We begin with a 68-residue minibinder whose second and third helices lie against a helix of its target, a bacterial acetyltransferase from the group that includes ribosomal protein N-acetylases.

Here is the target: MPCNRLPEQLETERLLIRVPRRGDGPVFNEAVLESLPLLAPWLGWVTPPPTLEQSEASCRRFHARWLLDESLVVFFFLKDSGRLVGGSGLHDADWTLRRFEIGYWCRAGHEGQGLMTEGVRALAEHALGELGANRVFITCDERNVRSWKLAERAGFRHEGTLVNERLDLQGRLRTTRVYARTPA

And here is the starting design: MTQEEGKAKRRELIERLKKAKTKEEKRALALEFLKVDKQVKDDPELFRLFVEFFDLYEGDNYDKYYNN

The predicted pose of the binder on its target:
Amino acid sequence: MPCNRLPEQLETERLLIRVPRRGDGPVFNEAVLESLPLLAPWLGWVTPPPTLEQSEASCRRFHARWLLDESLVVFFFLKDSGRLVGGSGLHDADWTLRRFEIGYWCRAGHEGQGLMTEGVRALAEHALGELGANRVFITCDERNVRSWKLAERAGFRHEGTLVNERLDLQGRLRTTRVYARTPA
Amino acid sequence: MTQEEGKAKRRELIERLKKAKTKEEKRALALEFLKVDKQVKDDPELFRLFVEFFDLYEGDNYDKYYNN
């Protein structure tokens, strides 16, 4: 029996995964600003760097869209300290096909510990299980090796490489890798 | 739509939310608000109107989405 509601929170061994709430703007802003060298090459939304007010606005909008089951953005918090270590989501939800896209970003200083893999795997498993997803997928620039290796560690299978599929942030041709998980 | 049209529409939706009687009416207004929110570039007044709308909406729906 698939659920038709996007989840408010999930837990893993080390993570509390939850939607943003009123007042999360400062912690989100700090994480993004600390992580600009890591994120800016790949993510257009971090340039120009967000103001504190813009980060709070983003959190409020993420929350509202979750309330109405339009999209899911989540933050990953360490359970032991409460520290924000990154974010993810289930984007472009297609409730007829039951298909979801996963994106993610890691806070600088928290890479290399399996935290993002742990959280992304939990989101994928929730989508495939409770949400009855027929397809969960990740796309990324082929040059973003950290991103597609994470997809592989989280159990996604490489389905294809789409040559010159779009432009990158500098207007240059981008080749995109596609990774997916589907039911057995 | 223009920024000024966006502000006027958001004020209209806020007033309609205050008058709405059912959860279904309120949800429909919130979905319409999110659709309008995507159509204009943000500014401080547009964001203040967003917050006003969703503070009212969540106040009416708090128990539905949170444990109290």

All the structures and outcomes we will discuss are computed, with no experiment behind them.

The target offers a hydrophobic patch, A64, L67 and L68, beside a positive cluster, R60, R61 and R65. The binder covers the patch with A30, L31, L34, F50, F54 and Y57, and meets the arginines with D37, D42 and D55. Its R27 and K38 pair with target D69 and E70, while Y65 and Y66, in its tail, rest on target W66 and H63. We compare each new design with the best so far, which we call the reference.

## Design 1: L31K/K38R

The L31K/K38R variant is predicted to associate with the target more readily than the starting design, and it becomes the reference. Both swaps are in helix 2. Lysine lies against target L68 as leucine did, and arginine keeps the salt bridge to target E70, still near the like charge of R65. Elsewhere, binder R27 gains a hydrogen bond to the backbone of target L67, and binder Y66 reaches target R21. The benefit may be indirect, and we cannot assign it to either swap.

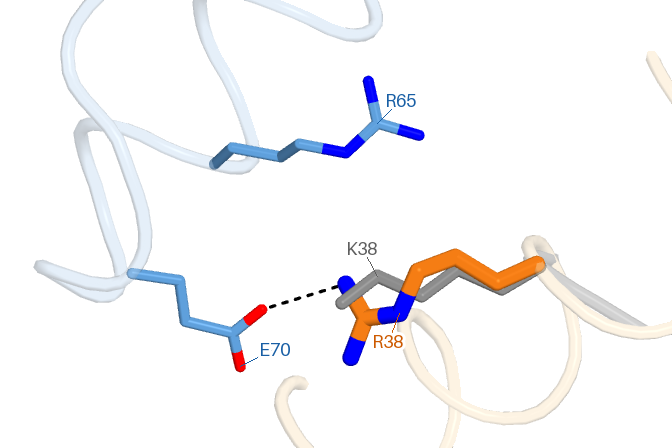
K38R beside target R65 and E70, with the old side chain gray, the new one orange and the target residues blue. Throughout, dashed lines are the polar contacts of just the one model drawn; a bond that most other predictions lack is treated as absent in the text.

## Design 2: V51D/K64R

V51D/K64R is expected to weaken binding, so we keep the reference. In helix 3, valine rested on target R60. Aspartate adds a salt bridge there, but binder D55 loses its own, which suggests that the acids compete. In the tail, K64 had no steady contact, and arginine merely comes near target R5, another positive charge. Binder Y66 also leaves target R21.

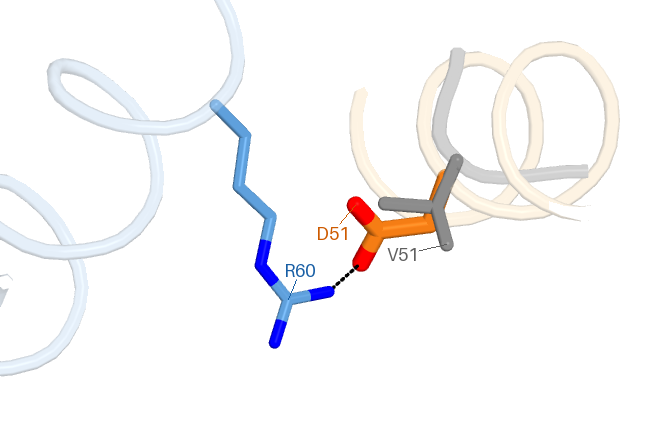
V51D next to target R60.

## Design 3: L17Y/A30G/K64R

With mutant L17Y/A30G/K64R, predicted binding is enhanced, and all three swaps go forward. Position 17, in helix 1, stays off the target, and glycine in helix 2 gives up most of alanine's contact with target L68.

Now consider the tail. Where lysine held nothing, binder R64 lies against target R5, W66 and L67, hydrogen-bonds to the backbone of L6 and W66, and forms a salt bridge with D69. Binder Y65 adds a hydrogen bond to target H63. Arginine's flat, donor-rich end suits such a site and plausibly outweighs repulsion from R5. But the same swap found none of these partners in design 2, so its seating seems to depend on the accompanying changes.

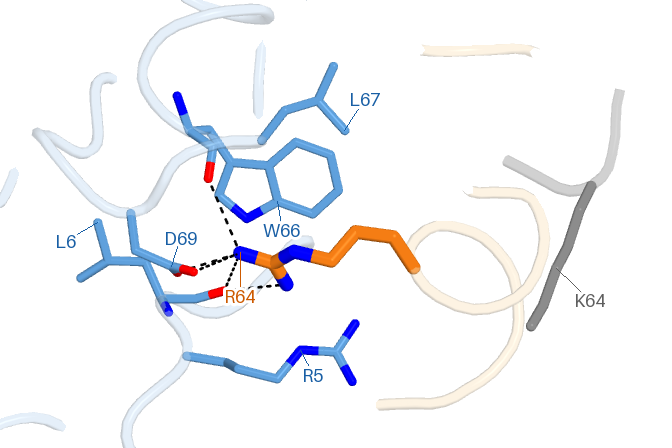
K64R among target R5, L6, W66, L67 and D69, with the old binder laid onto the new pose.

## Design 4: E58I/Y62N/N67D

The E58I/Y62N/N67D variant is modelled as associating less readily than the reference. Isoleucine in helix 3 touches target L67 as glutamate did, and tail positions 62 and 67 have no lasting target contact before or after. Binder Y65, however, loses its hold on target H63 and W66. A disturbed tail may be the cost, though we cannot say which swap causes it.

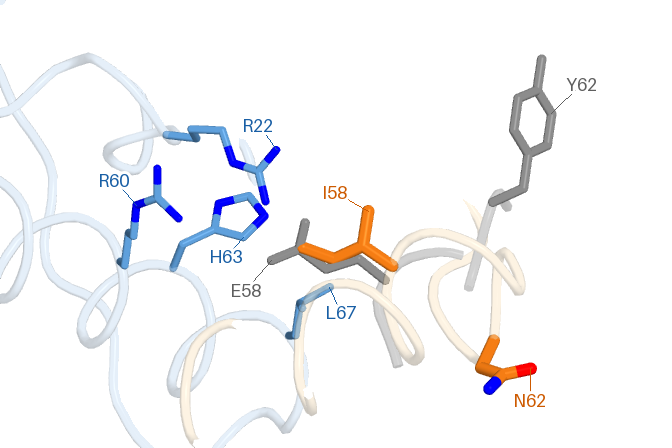
E58I and Y62N, with target R22, R60, H63 and L67.

## Design 5: E58I

E58I alone is expected to weaken binding. Isoleucine touches target H63 as well as L67, yet binder F50 leaves target A64, binder D55 loses target R60, and binder R64 loses its hydrogen bond to target L6. Perhaps glutamate's charge suits the neighbourhood of target R22 and R60, even without a steady salt bridge.

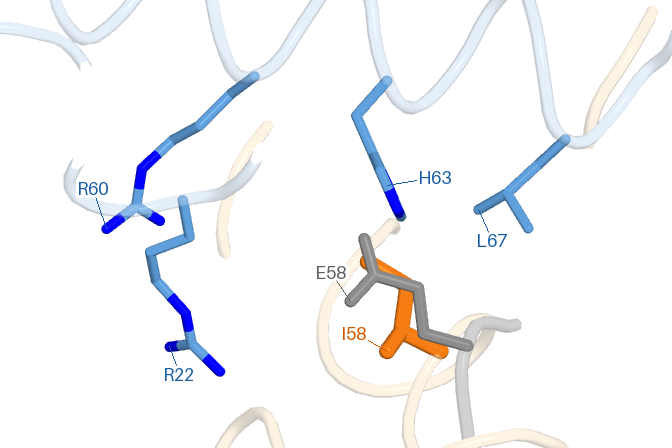
E58I facing target R22, R60, H63 and L67.

## Design 6: E58I/G59P

With mutant E58I/G59P, predicted binding is greatly diminished. Where glutamate rested on target L67, isoleucine only grazes R22, H63 and L67, and the losses of design 5 recur. Binder position 59 has no steady target contact either way, but proline lacks the amide hydrogen a helix needs and may distort the end of helix 3.

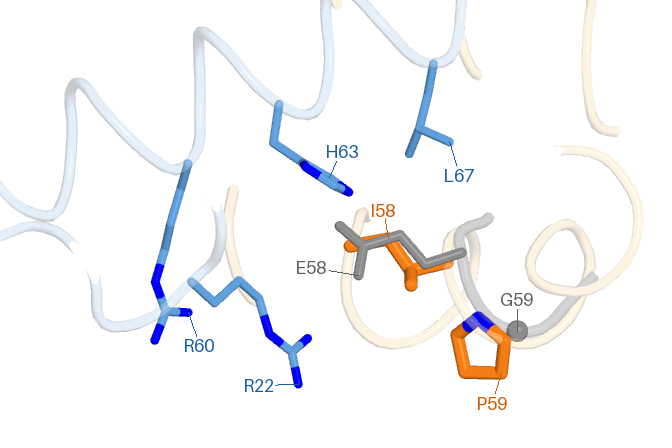
E58I and G59P, with target R22, R60, H63 and L67.

## Design 7: V51D/E58I

The V51D/E58I variant is predicted to associate less readily than the reference. Aspartate replaces valine's packing with salt bridges to target R22 and R60, and isoleucine stays on target L67. Binder K31 and Y65 gain contacts too. Against that, binder D55 loses target R60, and binder R64 slips from target R5 and L6. The new contacts apparently do not repay what is given up.

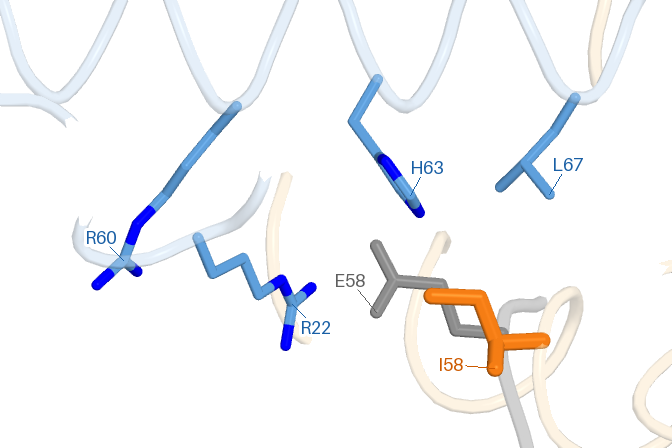
E58I near target R22, R60, H63 and L67.

## Design 8: V51D/Y62N

V51D/Y62N is expected to leave binding about as it is, so the reference stands. Aspartate again bridges to target R22 and R60 while binder D55 loses R60. N62 stays off the target, but the tail around it engages: binder D63 pairs with target R5, binder R64 bonds to the backbone of target L67, and binder Y65 meets target E8. Gains and losses may be cancelling.

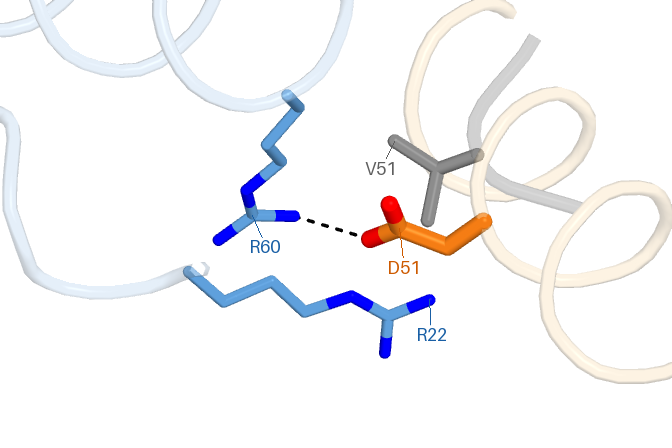
V51D with target R22 and R60.

## Design 9: G59P

With mutant G59P, computed binding is diminished. Neither residue holds the target, yet binder V51 and D55 both lose target R60, and binder R64 comes off target L67. Here we have the proline on its own, and its cost probably comes through the shape of the backbone.

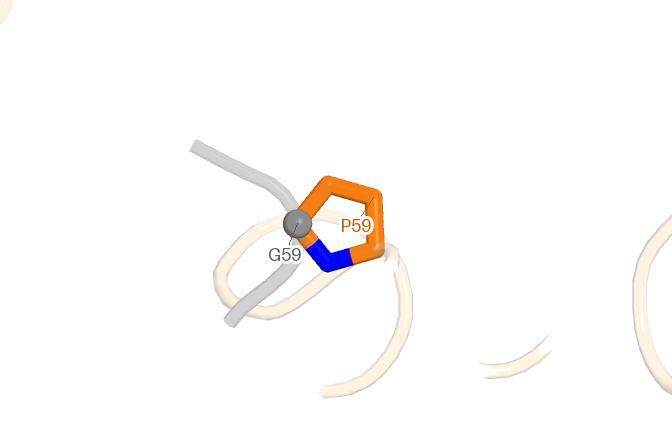
G59P, with no target residue close enough to draw.

## Design 10: V51D/E58I/N67D

The V51D/E58I/N67D variant is modelled as associating less readily than the reference. D51 takes up target R22 and R60, I58 keeps only a glancing contact with target L67, and D67 finds no partner. Binder R27 and F47 gain contacts, but we see the same losses at binder D55 and R64 as in design 7, and they may again matter more.

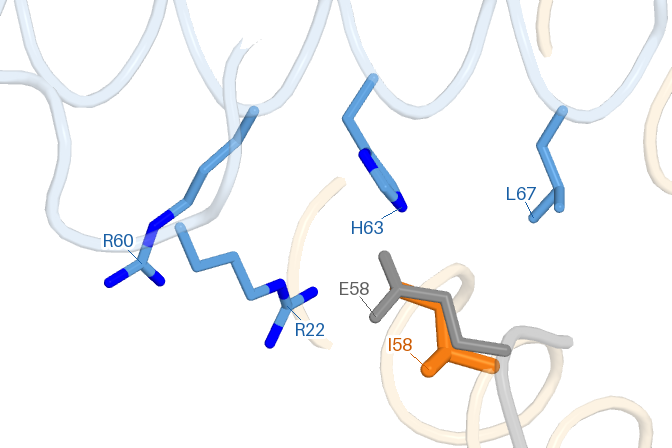
E58I alongside target R22, R60, H63 and L67.

## Design 11: E58I/N67D

E58I/N67D is expected to weaken binding. Binder position 58 still touches target L67, and binder position 67 remains free. What disappears is the salt bridge from binder D55 to target R60. That fits the idea that this arginine-rich edge prefers glutamate at 58, and the extra acid in the tail brings no rescue.

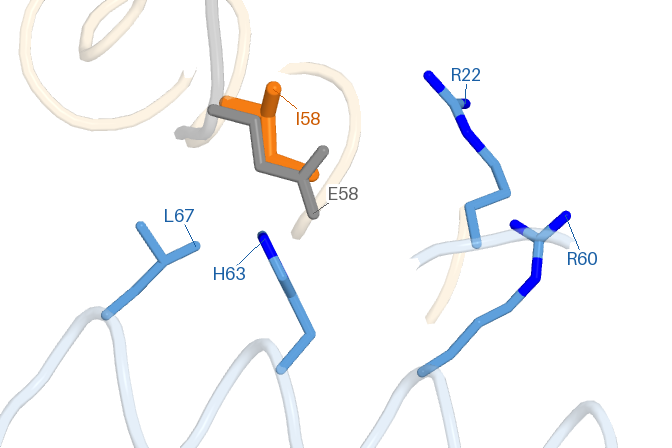
E58I and target residues R22, R60, H63 and L67.

## Design 12: Y62N

With mutant Y62N, predicted binding is enhanced, and we have a new reference. Neither tyrosine nor asparagine makes a steady target contact. Yet binder R64 gains a hydrogen bond to the backbone of target L67, Y65 settles against target E8, and binder Y66 forms a backbone hydrogen bond with that same glutamate. Binder E58 lets go of target L67.

Asparagine readily adopts turn conformations, so it may help the tail lie along the target. Its partner swaps in designs 4 and 8 presumably masked that benefit.

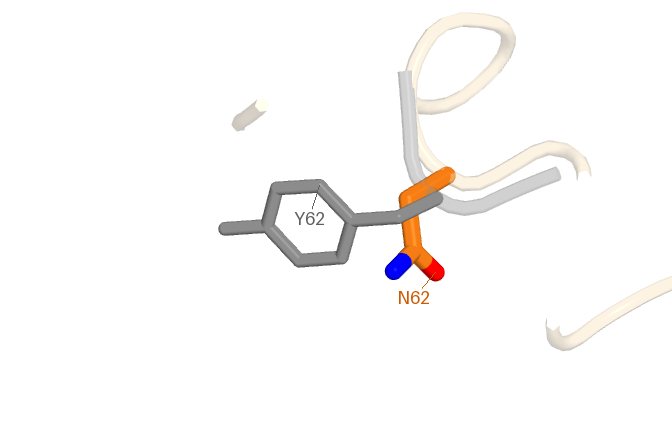
Y62N, with no target residue near enough to show.

## Design 13: R10I/R64F

The R10I/R64F variant is predicted to associate less readily than the reference. Isoleucine in helix 1 removes a positive charge near target R61. Phenylalanine, which offers neither charge nor side-chain hydrogen bonds, loses arginine's whole network with target R5, L6, W66, L67 and D69. Binder Y65 also leaves target E8 and H63. The tail is the likelier cause, though neither swap is tested alone.

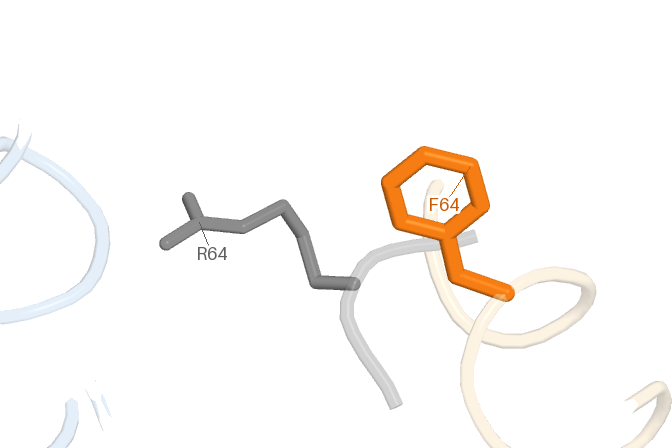
R64F, with the old binder laid onto the new pose and no target residue close enough to draw.

## Design 14: F47E/Y57W

F47E/Y57W is expected to weaken binding sharply. Both swaps are in helix 3. Glutamate still touches target A57 and R60, and adds salt bridges to R60 and R61. Tryptophan keeps target L68 but loses L67, and the tail contacts gained in design 12 vanish. Exposed salt bridges may be a poor substitute for an aromatic face, or the larger ring may displace the tail. We cannot separate the two.

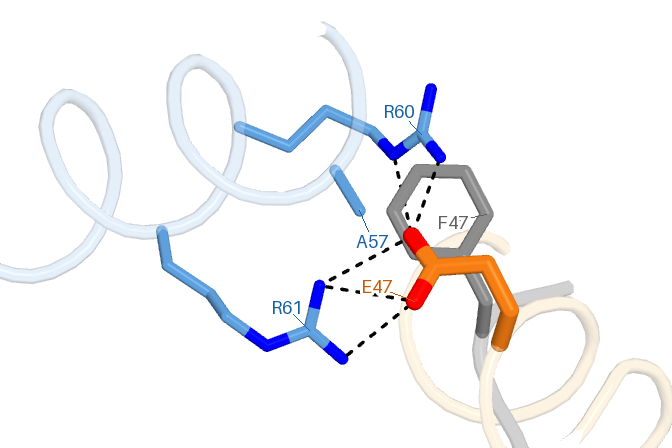
F47E against target A57, R60 and R61.

## Design 15: R10H/F50Q

With mutant R10H/F50Q, predicted binding is greatly diminished. Histidine removes the like charge near target R61 and makes no lasting contact. In helix 3, phenylalanine lay across target R60, R61 and A64, whereas glutamine offers only a hydrogen bond to R61. Binder F47 and F54 also lose target R60 and L68, respectively, although binder E58 gains a salt bridge to target R22. Loss of central packing is the likely explanation, but the histidine may contribute.

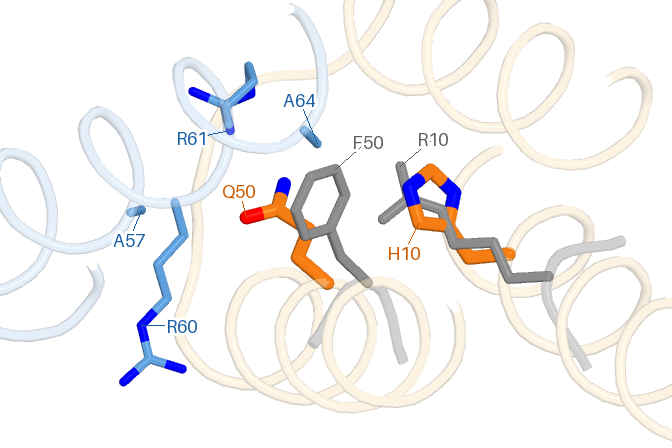
F50Q and R10H, with target A57, R60, R61 and A64.

## Design 16: F47W

The F47W variant is modelled as associating about as readily as the reference, which we keep. Tryptophan preserves the packing on target A57 and R60 and extends it to R61, while binder F50 loses target A64. There seems to be room for a larger ring, with no net gain.

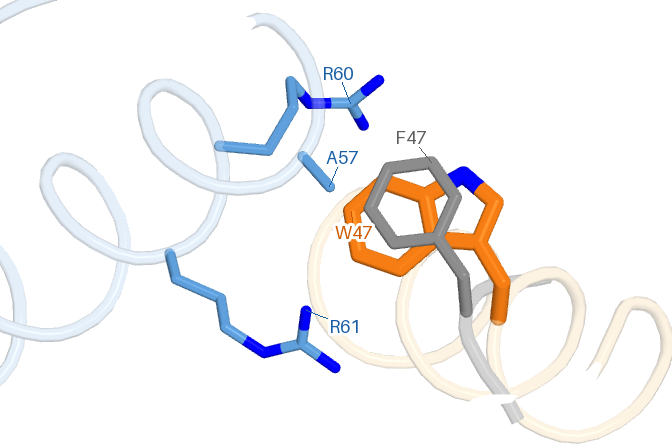
F47W beside target A57, R60 and R61.

## What the target asks for

The best overall is design 12, which carries L17Y/A30G/L31K/K38R/Y62N/K64R. It is predicted to bind far better than the start, with a confidently modelled interface.

Here is its sequence: MTQEEGKAKRRELIERYKKAKTKEEKRALGKEFLKVDRQVKDDPELFRLFVEFFDLYEGDNNDRYYNN

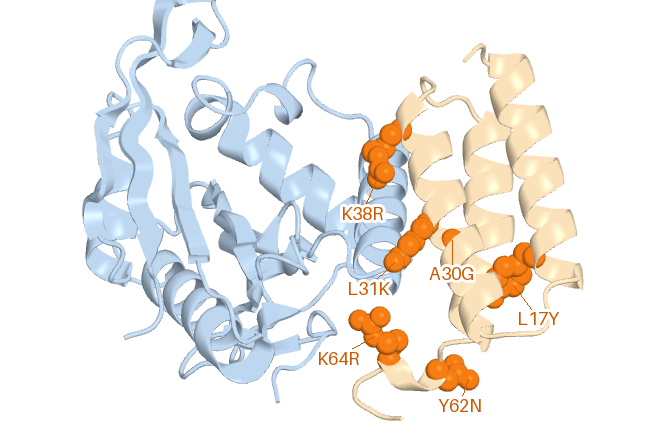
The whole final complex, with the target pale blue, the binder pale orange and the side chains that differ from the start as orange spheres.

So what do the predictions favor? At the centre, they favor hydrophobic cover: binder L34, F50, F54 and Y57 over target A64, L67, L68 and the neighbouring arginine stems, with phenylalanine or tryptophan at binder position 47. Around it, they favor matched charges, with binder D37 and D42 facing target R61, and binder R27 and R38 facing target D69 and E70. In the binder's tail, they favor an arginine at 64 that reaches the target's backbone and D69, tyrosines at 65 and 66, and asparagine at 62, which seems to help position its neighbours.

They argue against isoleucine at binder position 58 and proline at 59, each costly on its own. With less certainty, because those swaps came paired, they argue against polar replacements for F47 and F50, tryptophan at 57 and phenylalanine at 64. And no design with aspartate at 51 improves on its reference: each time that acid pairs with target R60, binder D55 gives up the same partner.